# Nanobody variants against a cyanobacterial serralysin

Target, serralysin from Cyanophyceae (possibly a single domain): MTSSLLSILPVVDDVLFDFAQSDSFWANLETAFGTSYDVVKATELRQQWKSRNFSQLPPIEVLSDEVLGTANGAYSSSKNKIYLSASFLNTASSASIINVILEEIGHYVDAQINQVDSAGDEGAIFAELVQGNSLDVATLDALRGENDQTTIIINGESIQVEQADFTGTPGNDNITGTSGDDNISGLDGNDTLSGLGGKR

Starting nanobody: EVQLVESGGGLVQPGGSLTLSCAASGFKGPIYIMAWYRQAPGKKRELVAGITLAGVAGYMDSVKGRFTISRDNAKNSVYLQMNSLRAEDTAVYYCAASGVGPGGEDYWGQGTLVTVSS

Co-folded model of the target and the binder:
């Protein structure tokens, strides 16, 4: 994990804690994920975050651009993992990295509380709302129209993911990844962060 | 002032049924989650069943198929139909509500005792 990622993860935890404490939590949850979510799982998730228990959040793995293409991040429900682009982590601002991580956490939340994947880019909607931003109707409609699902290949295995793409771009970001090593030097050569996903 | 008023608890034999009711008042906005919790002596309070504003119900595994939660949004009321009661269902049952309000607080009733015994 890069040093910038280690300094960023506590900020992500604080954003989630503040959101779970907010009086708008349920209204924003419905905006991002609809009205048919699993009430028991959603209530448990809120209680975890209100107690600063982030041990159930997916671990983060860093991947090369050859695998992720133009996407800055991705989430796999089958692996319960967040994937981040190595080049994105090396060039982006802390605010951009936080936003992408929150978007992938939004996809994790959707996978936990809905049996059927929510339409559109619910992760992008979630990322805006948990940071205290409002979305106008045009932006919300655009995000709900996006298709962010694709398949990537990691170590020869095809894995279906939801990607963090560029906000407000309707369309198919269908990026077929190839198996390969990340292109980051030895500082990012240890790209298994499973222990950190359980505690931040 | 926010109030949750529970009723319907009592003594019942194993295999019997009870209906719990809870009426909420004083909320400024919608009540997104209405729920029933229970606490048996010496145990932690546990979520039994919940229901969303849209009427989507969820249950803990041990009560699925035996308990039914419902709500009446016009009355801000939630109900728990408990069938096929077992001794292990003996507990104080609490109504809870989470809505739009200051500080994201959950609100609790005083509890109603359900005793399942022969």

Residues are numbered sequentially along each chain, not by an antibody scheme. The target site spanned helices and loops from Q21 to K50, with a hydrophobic patch formed by W26, A27, Y37, V39 and V40.

In the starting binder, Y32 and I33 of CDR1 and S98 of CDR3 surrounded target W26. T52 and V56 of CDR2 lay along target S36, Y37 and V39, while framework L47 rested on target V40 and T43. In CDR3, the G104 backbone hydrogen-bonded to target R46, and D106 formed salt bridges with target R46 and K50.

All structures and binding effects were computed, and experiments might show otherwise. Each candidate was built on and compared with the template, the best design up to that point.

## Y32→N and L53→F

The predicted effect of Y32→N with L53→F was a large reduction in binding. Binder Y32 had packed against target W26 and A27, whereas L53 in CDR2 had no stable contact. The candidate could not be placed reliably. A small, polar asparagine may have covered the tryptophan poorly, but the two changes were not separated.

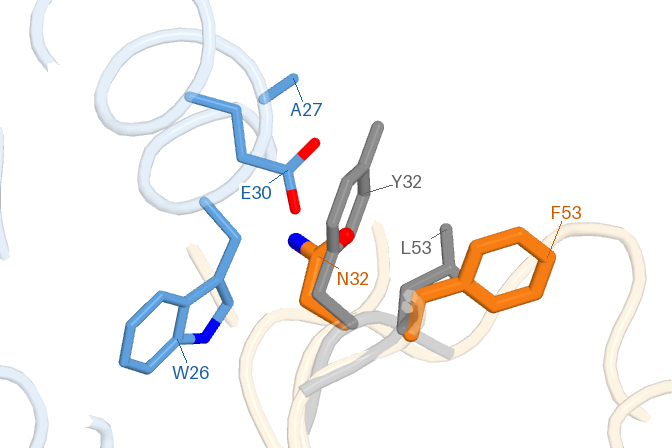
Y32→N and L53→F are overlaid on the template's pose near target W26, A27 and E30, with old side chains gray, new ones orange and target residues blue. Dashes in these pictures mark polar contacts in a single prediction; the discussion ignores those that don't recur across predictions.

## Y59→R

The Y59→R candidate was compared with the template, and its modelled binding was far worse. Y59 in CDR2 had only grazed target V40, and no dependable pose emerged with arginine. So marginal a contact did not explain the loss.

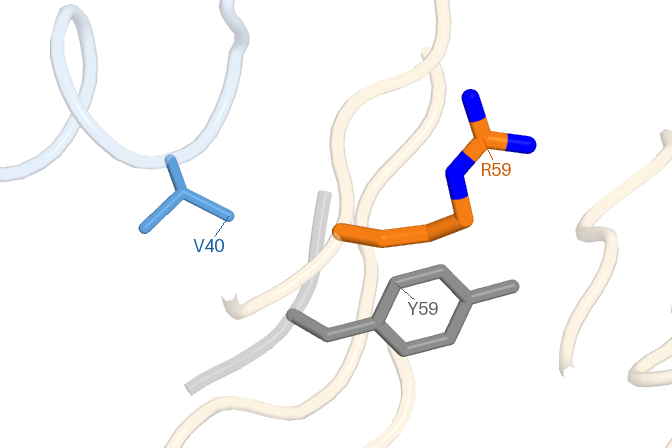
Binder Y59→R is shown beside target V40.

## G101→R and G103→Q

Changing the binder by G101→R and G103→Q severely impaired predicted binding. Both CDR3 glycines had brushed target D23, and G103 also Q21. The new arrangement was uncertain. Glycine permits backbone turns that other residues resist, so long side chains may have distorted the loop.

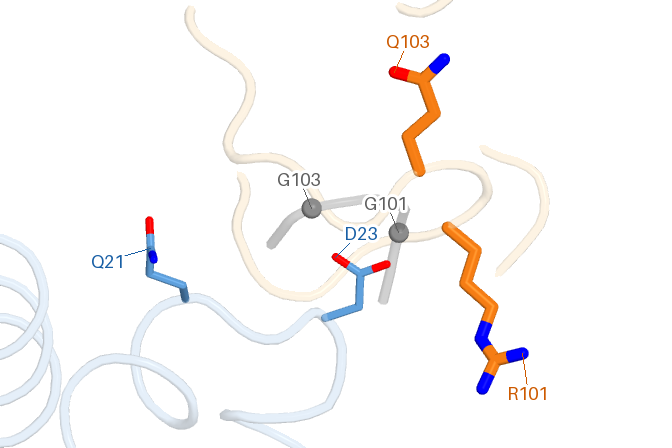
Binder G101→R and G103→Q appear with target Q21 and D23.

## T52→L and G99→K

The effect of T52→L with G99→K was a steep fall in computed binding. Binder T52 had rested against target Y37 and V39, and G99 in CDR3 had scarcely reached target D23. Crowding by either larger residue was plausible, although there was no trustworthy pose to confirm it.

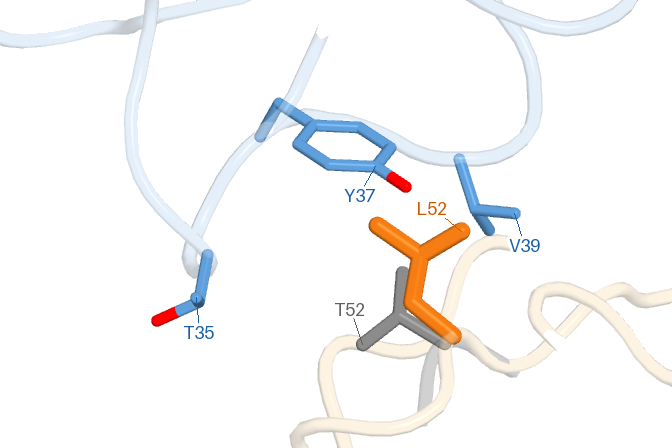
T52→L is superimposed on the template's pose beside target T35, Y37 and V39.

## I33→V and A54→G

The candidate carrying I33→V and A54→G was predicted to bind far worse. Binder I33 had packed against target W26 and V39, while A54 in CDR2 lightly touched target T35. Each change removed one carbon, and the binder's position became uncertain. Thinner packing or a more flexible CDR2 could have contributed.

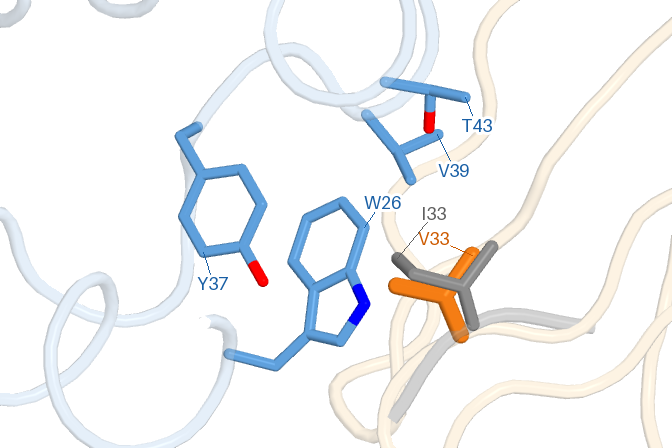
Binder I33→V is shown among target W26, Y37, V39 and T43.

## G58→S

Introducing G58→S into CDR2 enhanced predicted binding. Glycine had made little contact with target V39 and V40. Serine hydrogen-bonded to the backbone of both and to target D38, and packed against D38 and V40. Its small hydroxyl side chain probably suited the exposed backbone at the start of this helix.

Elsewhere, binder I33 reached target Y37, binder T52 exchanged packing on target V39 for a hydrogen bond to the T35 backbone, and binder D106 lost its salt bridge with target K50. This candidate became the template.

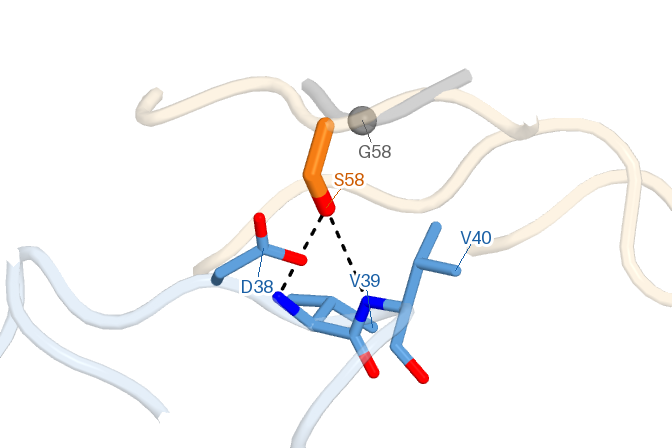
Binder G58→S appears beside target D38, V39 and V40.

## G50→L and V56→H

The modelled effect of G50→L with V56→H was a large reduction in binding. Within CDR2, G50 had just reached target V39 and V40, and V56 had lain against target S36. No reliable complex was obtained. Leucine may have needed space occupied by the target valines, though histidine could also have been responsible.

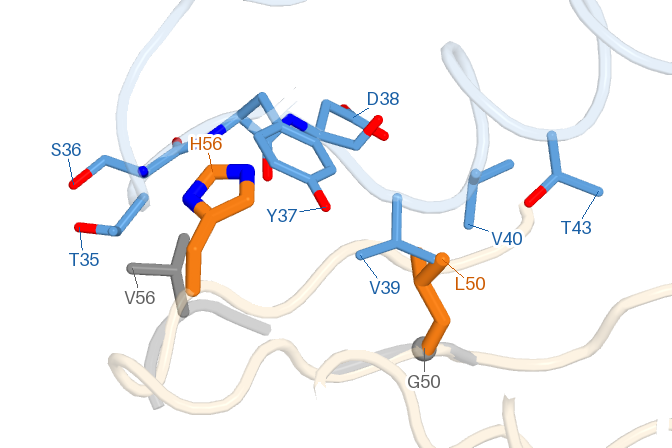
V56→H and G50→L are overlaid on the template's pose along target T35 to V40 and T43.

## V56→T

The V56→T candidate was predicted to bind better and became the template. Threonine packed against target S36 as valine had, so the contacts did not explain the gain. Replacing a methyl with a hydroxyl preserved the branched shape and may have better suited this polar loop.

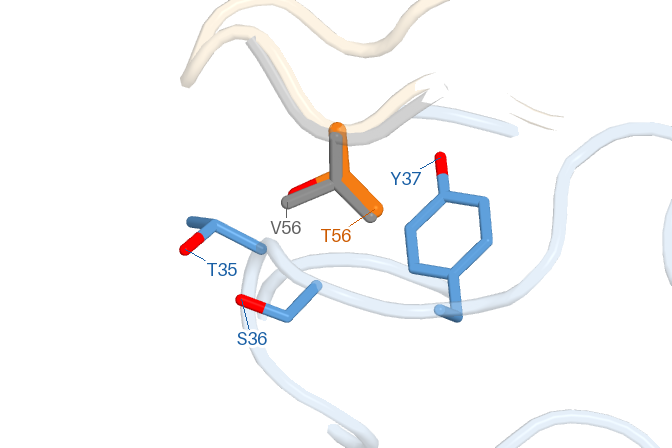
Binder V56→T is shown with target T35, S36 and Y37.

## A54→Q and S58→R

The binder was changed by A54→Q and S58→R, and computed binding fell sharply. In the template, A54 packed against target T35, while S58 fitted against target D38, V39 and V40 and bonded to the V39 backbone. The candidate had no well-defined pose. Arginine probably could not reproduce serine's close fit, although glutamine's share was unknown.

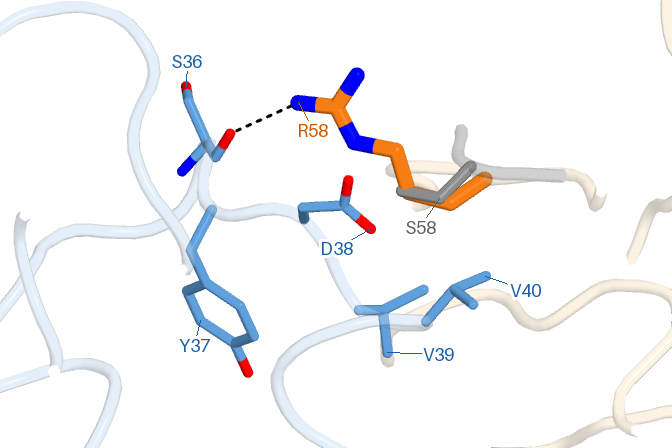
Binder S58→R appears alongside target S36 to V40.

## Y59→F and G104→A

The effect of Y59→F with G104→A was a reduction in predicted binding. Before and after, binder position 59 only skimmed target V40, as position 104 did target D23. Binder S58 gained a hydrogen bond to the target V40 backbone but lost packing on V39. These small differences left the decline unexplained.

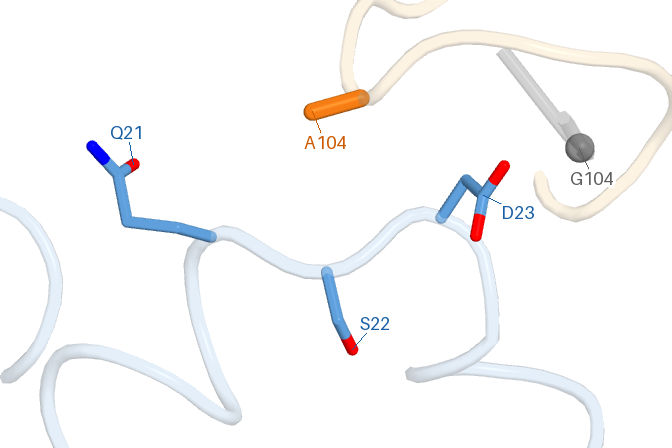
G104→A is shown near target Q21, S22 and D23, with the template laid onto the candidate's pose.

## Y32→K and A54→H

Against the template, the candidate with Y32→K and A54→H had worse modelled binding. Binder Y32 had packed against target W26, A27 and E30; lysine kept the first two contacts and formed a salt bridge with E30. Histidine, like alanine, lay against target T35. The pose shifted, and binder S58 gained hydrogen bonds to target D38 and the V40 backbone while losing V39 packing. The added polar contacts may not have repaid the cost of shedding water.

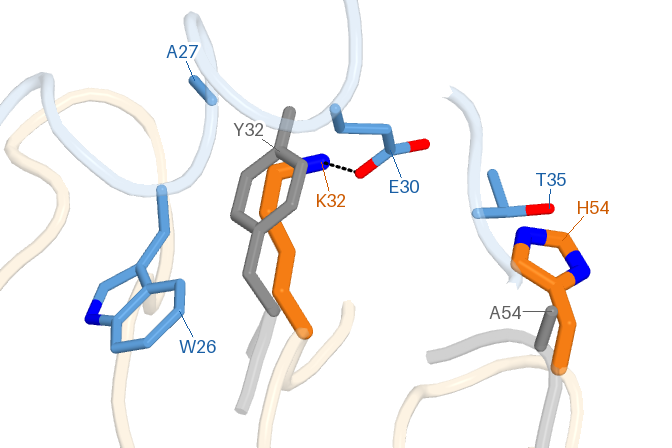
Binder Y32→K and A54→H appear with target W26, A27, E30 and T35.

## Y32→L and I33→V

Changing CDR1 by Y32→L and I33→V enhanced predicted binding, and both changes were carried forward. Leucine retained target W26 and A27 but gave up E30, while valine retained target W26 and V39 but gave up Y37. Binder S58 traded packing on target V39 for hydrogen bonds to D38 and the V40 backbone, and binder E105 came near the like-charged target D23.

Compact hydrophobic cover of target W26 apparently sufficed without an aromatic ring. I33→V had also been part of a large loss, suggesting that its earlier partner A54→G, or the different template, had mattered.

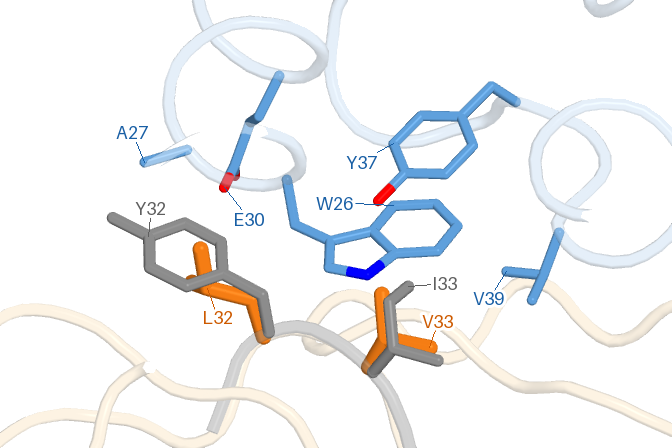
Binder Y32→L and I33→V are shown against target W26, A27, E30, Y37 and V39.

## G104→A and E105→D

The computed effect of G104→A with E105→D on binding was neutral, and the template was retained. Alanine lost glycine's faint contact with target D23. Binder D105 formed a salt bridge with target R46 but also packed against the negatively charged D23, to which the binder G103 backbone now hydrogen-bonded. Attraction and repulsion may have roughly cancelled.

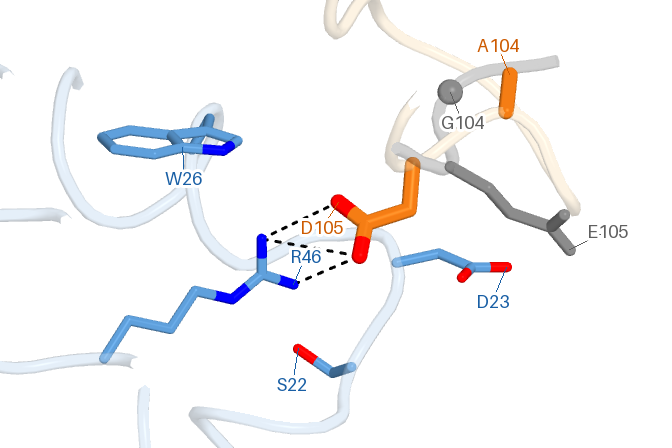
Binder E105→D and G104→A appear near target S22, D23, W26 and R46.

## L32→W and D106→Y

The candidate with L32→W and D106→Y was predicted to bind far worse. Tryptophan kept leucine's contacts with target W26 and A27 and added E30. Tyrosine packed against target W26, but aspartate's salt bridge with target R46 disappeared. Losing that charge pair was a likely cost, although bulk at binder position 32 could not be excluded.

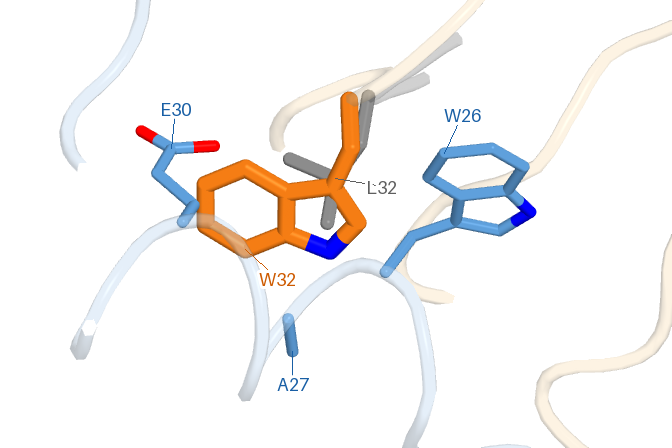
Binder L32→W is shown beside target W26, A27 and E30.

## L32→I and S98→L

The binder was changed by L32→I and S98→L, and modelled binding improved, making this the template. Isoleucine preserved the packing on target W26 and A27. Binder L98 packed against W26 as serine had and added a hydrogen bond to it through its own backbone. Together, the aliphatic side chains may have enclosed the ring more snugly.

Binder T56 took over from T52 in bonding to the target T35 backbone, and binder G104 gained a backbone-to-backbone hydrogen bond with target Q21. Binder S58 regained packing on target V39 but lost its bond to D38, while binder V33 lost contact with V39.

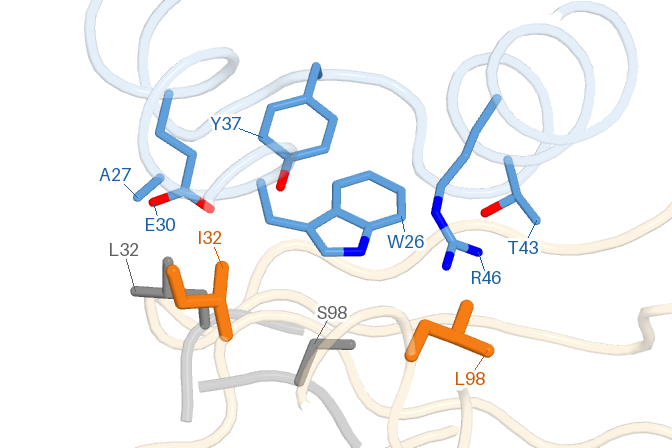
Binder L32→I and S98→L appear with target W26, A27, E30, Y37, T43 and R46.

## S58→G and L98→F

The predicted effect of S58→G with L98→F was a large reduction in binding. Glycine lost serine's packing and its bond to the target V39 backbone, leaving only glancing contact with D38 and V40. Phenylalanine still packed against target W26 but lacked the backbone hydrogen bond.

Binder G104 lost its bonds to target Q21 and R46, and the bond to target T35 passed from binder T56 back to T52. New packing by binder I32 on target E30 and binder V33 on target V39 did not compensate. The earlier gain from G58→S alone suggested that removing serine contributed.

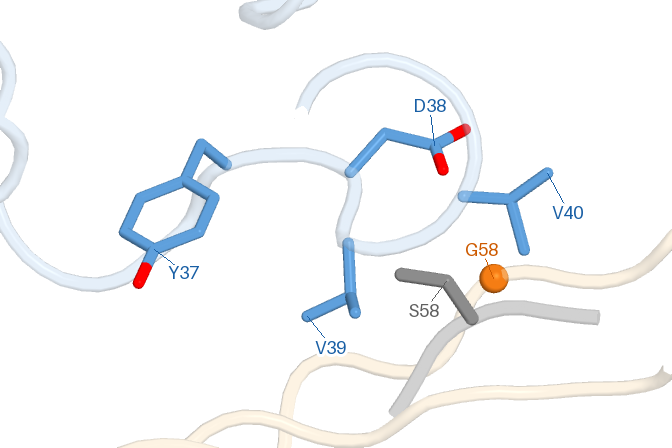
Binder S58→G is shown beside target Y37, D38, V39 and V40.

## The final design

The best design carried Y32→I, I33→V, V56→T, G58→S and S98→L. It was predicted to bind far better than the start, with a confidently modelled interface.

Final nanobody: EVQLVESGGGLVQPGGSLTLSCAASGFKGPIIVMAWYRQAPGKKRELVAGITLAGTASYMDSVKGRFTISRDNAKNSVYLQMNSLRAEDTAVYYCAALGVGPGGEDYWGQGTLVTVSS

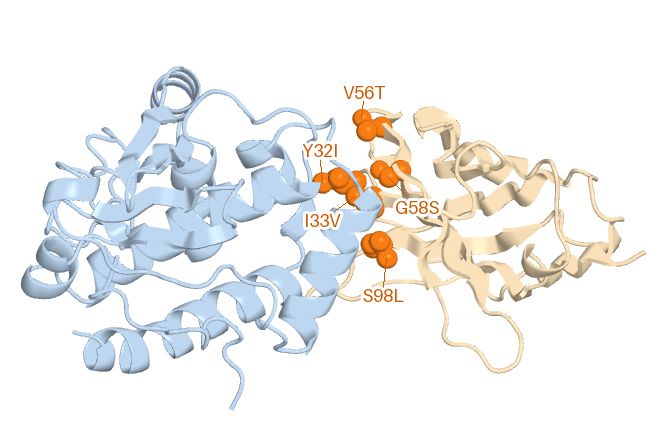
The final complex is shown with the target pale blue, the binder pale orange and side chains that differ from the start as orange spheres.

## What the predictions favored

Around target W26 and A27, the predictions favored aliphatic side chains at binder positions 32, 33 and 98. Along target T35 to V40, they favored small hydroxyl residues able to reach the backbone, namely threonine at binder position 56 and serine at 58, the only gains traced to single changes. Binder L47 and T52 supplied further packing, while the G104 backbone and acidic D106 engaged target R46.

The predictions argued against bulky residues at binder positions 50, 52 and 58, long side chains in place of CDR3 glycines, polar residues at 32, and loss of the charge at 106. Those cautions came from paired changes and remained inferences; only arginine at binder position 59 was shown to lower predicted binding by itself.